Biochemist: The target is a flavin reductase-like domain-containing protein from an unclassified Rhodococcus, and the binder is a 79-residue minibinder.

Target: MKSMESHETPMAFNASMLRKSFGHVPSGVVALCALVDEEPVGTVLSTFIPVSLDPPLVAVSLQNGSRTWNTLRDRPRLGVTILSESQGIIARSLAAPGPDRFKDVDYAAFDSDAIRIGGGVGYFECALRSEHQAGDHVLAVMDVHSVDVVTPRLPLVFHCSDFVAIGGKQTAA

Starting binder: SDENIEYYELNYTPEKYPSVDAMMEDIRRQRREKGGGGDSEGGLTDAEFEEFVESTLRAVMEDEERPNRRVRFRRKRDQ

Where do they meet?

Structural biologist: Around the target's Tyr107 to Phe110 strand and neighboring strands and loops. All the structures and effects here are computed predictions, judged at the interface, rather than measurements.

Biochemist: The first step changes binder Leu44 to Phe, Phe49 to His and Phe52 to Leu.

Structural biologist: Loop residue Leu44 rests on target Asp106 and Gly118. In the second helix, Phe49 grazes Asp106, while Phe52 covers target Tyr107, Ala108 and Arg116 through Gly118. The variant ranks far worse, with no reliable placement. Leucine may underfill the ring's broad patch.

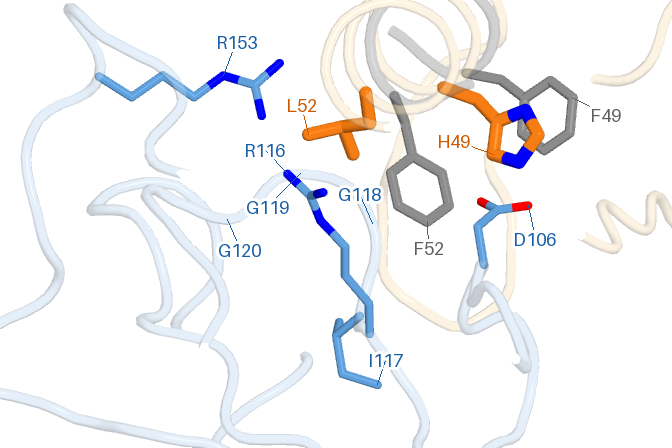
Phe52 to Leu and Phe49 to His, overlaid on the parent's pose near target Asp106 and Arg116, with old side chains gray, new ones orange and target residues blue. These views use one predicted model apiece and draw its polar contacts as dashes; a bond that most other predictions lack is treated as absent in the text.

Biochemist: What about Glu51 to Asn, Arg69 to Lys and Arg72 to Phe?

Structural biologist: The old residues form salt bridges with target Arg153, Glu125 and Glu38, respectively. The substitutions are predicted to be beneficial, giving a new parent sequence. All those bridges vanish, though Phe72 keeps its backbone pairing with target Ala109. Binder Phe52 gains target Tyr123, and binder Arg66 leaves the like-charged target Arg77, either of which might help.

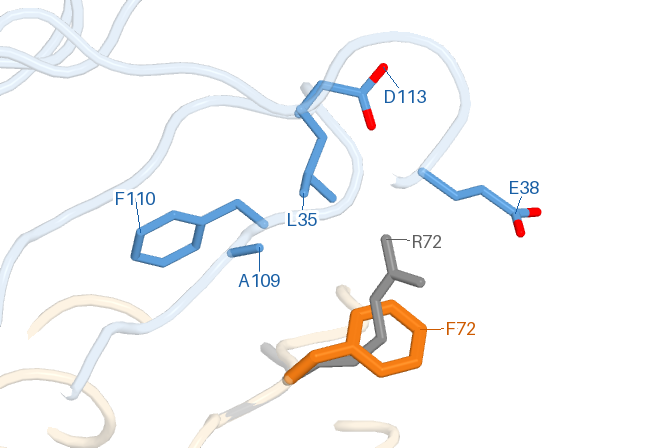
Arg72 to Phe beside target Leu35, Glu38 and Ala109.

Biochemist: Leu44 to Arg with Phe49 to Met?

Structural biologist: Both old residues lie against target Asp106. The result is far less likely to bind, by the model, and has no dependable pose. Perhaps a charged side chain suits the flat target surface at Gly118 and Gly119 poorly.

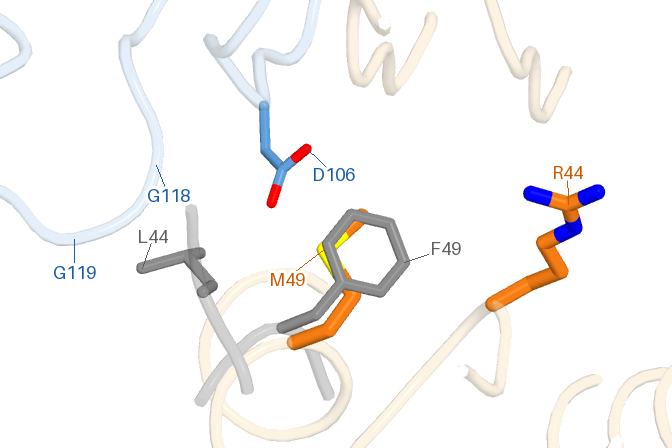
Leu44 to Arg and Phe49 to Met, overlaid on the parent's pose near target Asp106 and Gly118.

Biochemist: Ser55 to Arg and Lys69 to Phe?

Structural biologist: Ser55 only brushes target Arg116, Asp148 and Val150, and Lys69 grazes target Asp111. This ranks better and becomes the parent sequence. Arg55 reaches from the helix to form a salt bridge with Asp148, lie on Val150 and hydrogen-bond to target Val149's backbone. That probably outweighs repulsion from Arg116, while Phe69 adds little contact.

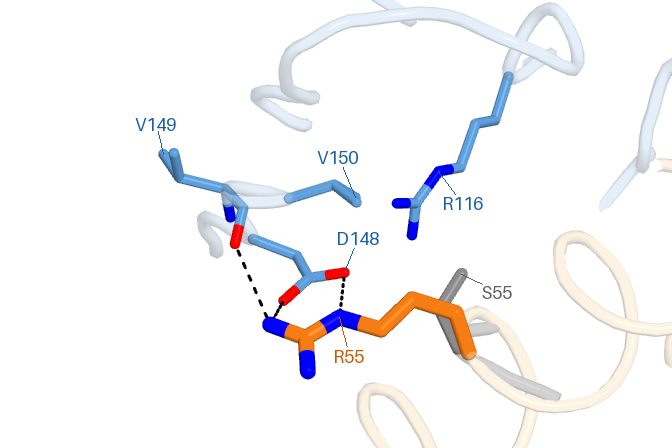
Ser55 to Arg among target Arg116, Asp148, Val149 and Val150.

Biochemist: Phe52 to Val, Ala59 to Asp, Val60 to Ala and Lys76 to Glu?

Structural biologist: Phe52 fills its patch, Ala59 touches target Asp148, Val60 touches target Phe110, and Lys76 pairs with target Asp104. The combination is computed to be highly unfavorable, with no convincing pose. Plausibly, the smaller side chains lose packing and the new acids repel those aspartates.

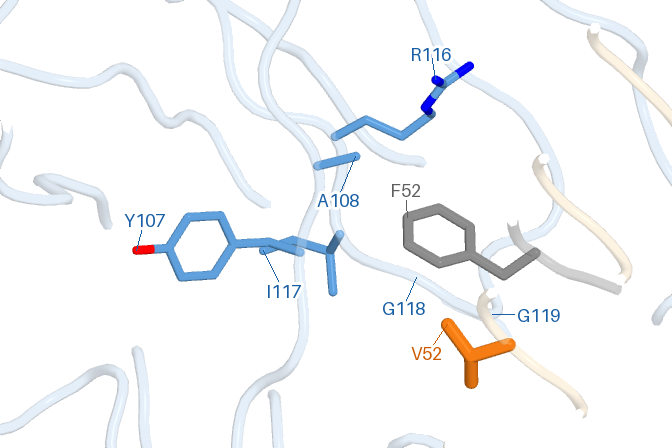
Phe52 to Val near target Tyr107, Ala108 and Arg116.

Biochemist: Thr56 to Lys, Arg70 to Met and Arg74 to His?

Structural biologist: Thr56 sits on target Phe110. Along the binder's second strand, Arg70 pairs with target Asp111's backbone, while Arg74 lies on target Tyr107 and hydrogen-bonds to the backbone of target Phe102 and Val105. Binding is predicted to be much weaker, and placement is uncertain. Histidine probably cannot reach that loop, and lysine may crowd Phe110.

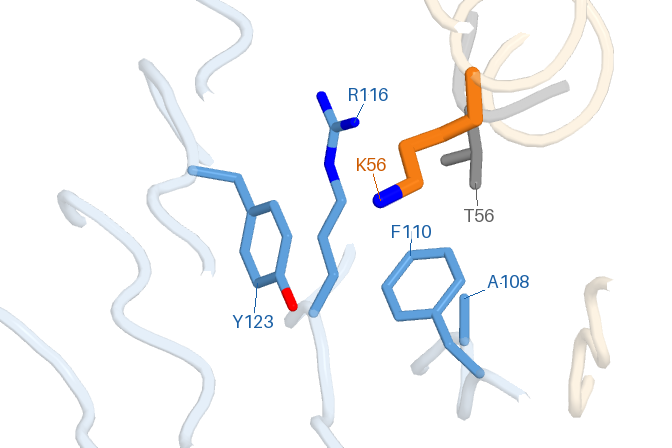
Thr56 to Lys, overlaid on the parent's pose near target Phe110 and Arg116.

Biochemist: Phe73 to Leu with Arg74 to Lys?

Structural biologist: Phe73 covers target Ala108, and Arg74 holds that same loop. The pair ranks far worse, without a trustworthy pose. Lysine keeps the charge but lacks arginine's spread of hydrogen-bond donors; losing the ring could matter too.

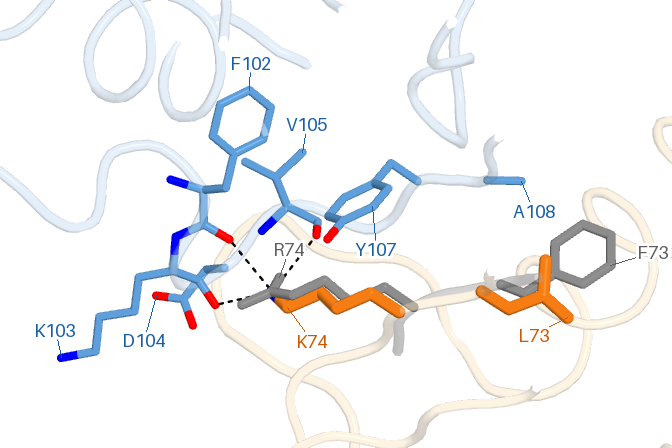
Arg74 to Lys and Phe73 to Leu beside target Phe102 through Val105, Tyr107 and Ala108.

Biochemist: Leu44 to Phe with Phe72 to Thr?

Structural biologist: Leu44 contacts target Asp106 and Gly118; Phe72 contacts target Leu35 and Ala109. This is predicted to be neutral, so the parent sequence stays. Phe44 extends to target Gly119, and Thr72 keeps only the backbone pairing. Since Phe44 is tolerated here, the first step's loss more likely involves position 49 or 52.

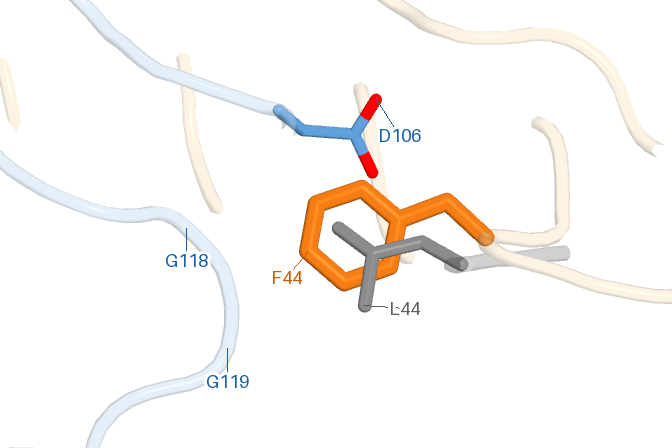
Leu44 to Phe against target Asp106, Gly118 and Gly119.

Biochemist: Arg66 to Val and Lys76 to Arg?

Structural biologist: They start in salt bridges with target Glu125 and Asp104, respectively. The model makes this variant far less likely to bind and cannot place it reliably. Removing the loop's charge at 66 is the more drastic substitution, but neither is tested alone.

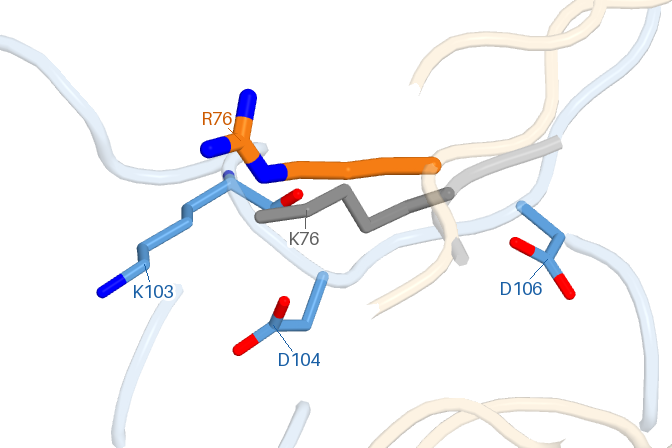
Lys76 to Arg near target Lys103, Asp104 and Asp106.

Biochemist: Phe52 to Asn, Arg55 to Gln and Lys76 to Asp?

Structural biologist: Phe52 provides broad packing, while Arg55 and Lys76 pair with target Asp148 and Asp104. The step is predicted to be strongly deleterious, leaving no credible pose. Losing both the ring and the charge complementarity could explain it.

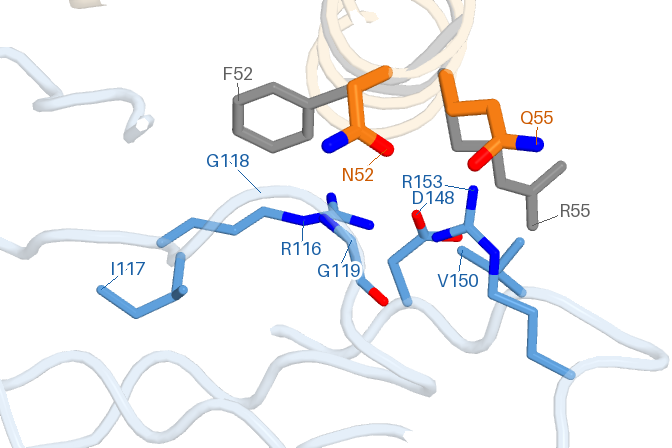
Phe52 to Asn and Arg55 to Gln, overlaid on the parent's pose near target Arg116, Gly118 and Asp148.

Biochemist: Ala59 to Leu, Phe69 to Arg, Phe72 to Arg and Arg75 to Lys?

Structural biologist: In order, they touch target Asp148, Asp111 (faintly), Leu35 and Ala109, and Asp106. The variant is predicted to bind more tightly and takes over as the parent sequence. Leu59 now spans target Phe110, Tyr123 and Asp148, Lys75 both packs and pairs with Asp106, and binder Thr56 hydrogen-bonds to target Arg116. Leucine filling space beside the aromatic rings is a plausible contributor. Positions 69 and 72 regain their starting arginines.

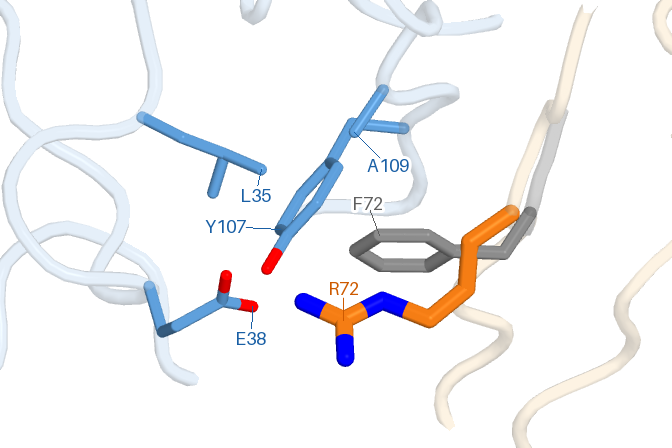
Phe72 to Arg beside target Leu35, Glu38 and Ala109.

Biochemist: Val60 to Leu, Lys75 to Arg and Lys76 to Arg?

Structural biologist: Val60 touches target Phe110, and the lysines pair with target Asp106 and Asp104. The ranking is essentially unchanged, and the parent sequence stands. Those interactions persist, suggesting either basic residue serves. That casts suspicion on Val66 earlier, although this parent manages without Arg66's salt bridge.

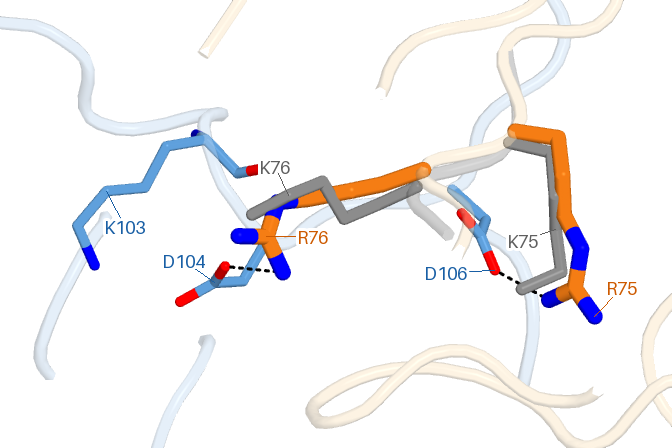
Lys75 to Arg and Lys76 to Arg near target Asp104 and Asp106.

Biochemist: Val60 to Ala, Arg69 to Val, Arg70 to Leu and Arg74 to Met?

Structural biologist: Val60 meets target Phe110, Arg69 grazes target Asp111, Arg70 pairs with Asp111's backbone, and Arg74 grips the target's Phe102 to Val105 loop. This is computed to be very unfavorable. The strand slips, with Leu70 now pairing with target Ala109 and Met74 lying on target Asp104. Methionine cannot donate arginine's side-chain hydrogen bonds, which may help set the register.

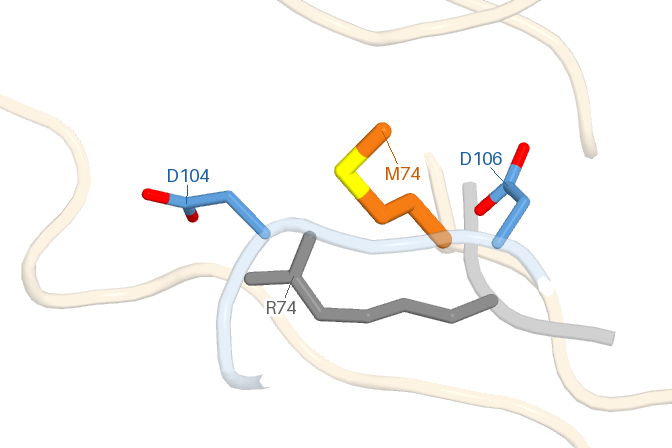
Arg74 to Met near target Asp104 and Asp106, with the old binder overlaid on the new pose.

Biochemist: Val60 to Leu with Arg70 to Lys?

Structural biologist: The old residues meet target Phe110 and Asp111, respectively. The prediction is neutral, and neither substitution is kept. Leu60 still rests on Phe110 and Lys70 retains the backbone pairing, so the chemistry apparently changes little.

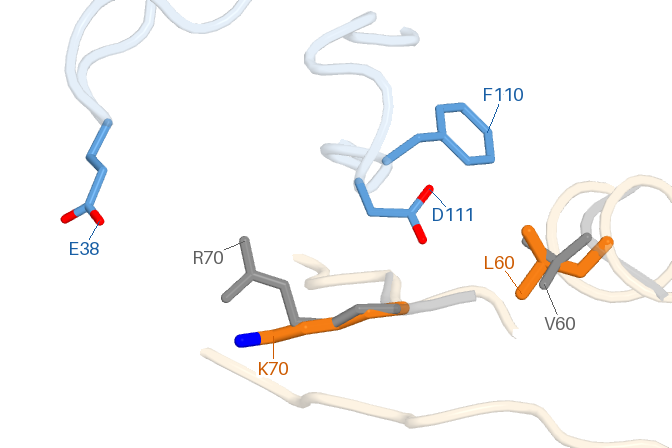
Arg70 to Lys and Val60 to Leu near target Phe110 and Asp111.

Biochemist: Leu44 to Ile, Thr56 to Ile and Arg74 to His?

Structural biologist: Leu44 touches target Asp106 and Gly118, Thr56 target Phe110 and Arg116, and Arg74 target Tyr107 and the preceding loop. The variant is predicted to bind much more weakly. Ile44 loses Asp106, Ile56 loses the hydrogen bond to Arg116, and His74 keeps Tyr107 but releases the loop. Every replacement of Arg74 accompanies a large drop, suggesting an anchor, though it never changes alone.

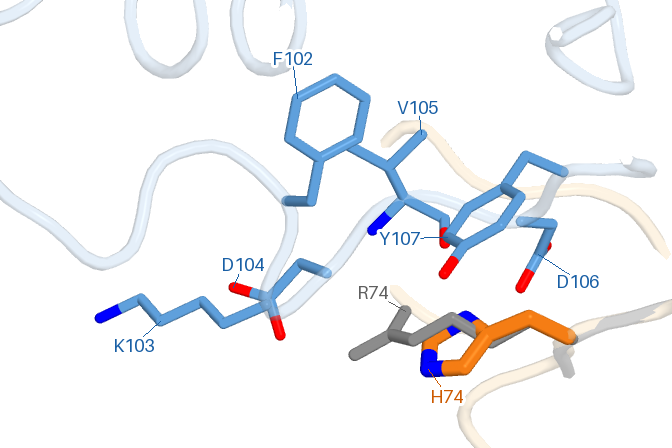
Arg74 to His beside target Phe102 through Tyr107.

Biochemist: Gly42 to His, Asn51 to Glu and Met61 to Arg?

Structural biologist: Gly42 skims target Ile90, Asn51 skims target Val150 and Arg153, and Met61 has no lasting contact. This ranks far worse, with no settled pose. The contacts do not explain why.

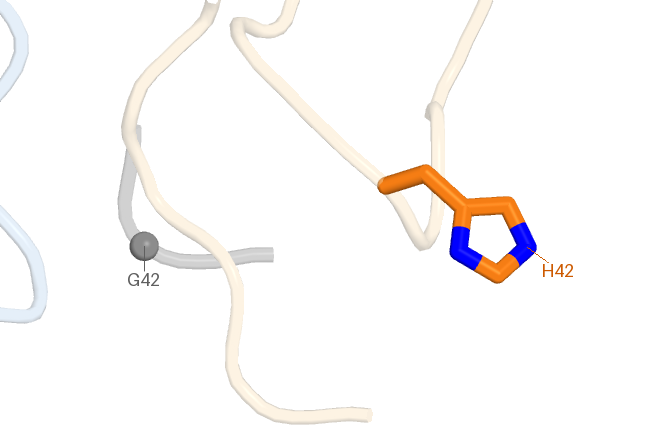
Gly42 to His overlaid on the parent's pose, with no target residue close enough to draw.

Biochemist: Which design is best overall?

Structural biologist: The one from the step introducing Leu59. It ranks far better than the start, has a confidently predicted interface, and differs by Asn51, Arg55, Leu59 and Lys75.

Final binder: SDENIEYYELNYTPEKYPSVDAMMEDIRRQRREKGGGGDSEGGLTDAEFENFVERTLRLVMEDEERPNRRVRFRKKRDQ

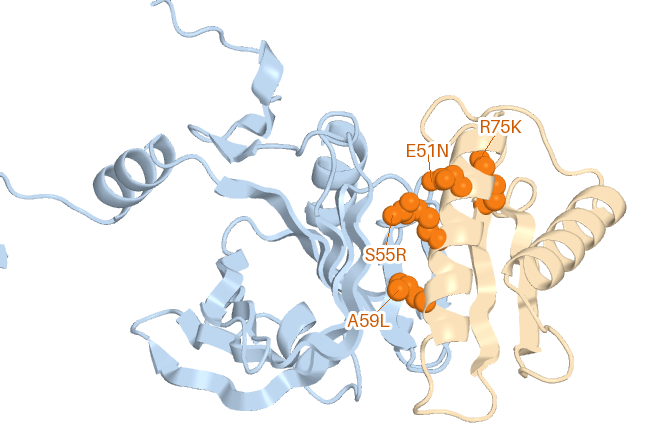
The final complex, with the target pale blue, the binder pale orange and side chains differing from the start as orange spheres.

Biochemist: So what does this target want?

Structural biologist: The predictions favor a binder strand paired with target Tyr107, Ala109 and Asp111, carrying Phe73 over target Ala108, Arg74 reaching the neighboring loop's backbone, and lysine or arginine at 75 and 76 facing target Asp106 and Asp104. On the binder helix, they favor aromatic Phe52, Arg55 against target Asp148, small polar Thr56, and aliphatic residues at 59 and 60 on target Phe110. Binder position 44 accepts leucine or phenylalanine, and 72 is permissive. With the caution that substitutions come in groups, they argue against shrinking Phe52, replacing Arg74, or facing the target's aspartates with acids.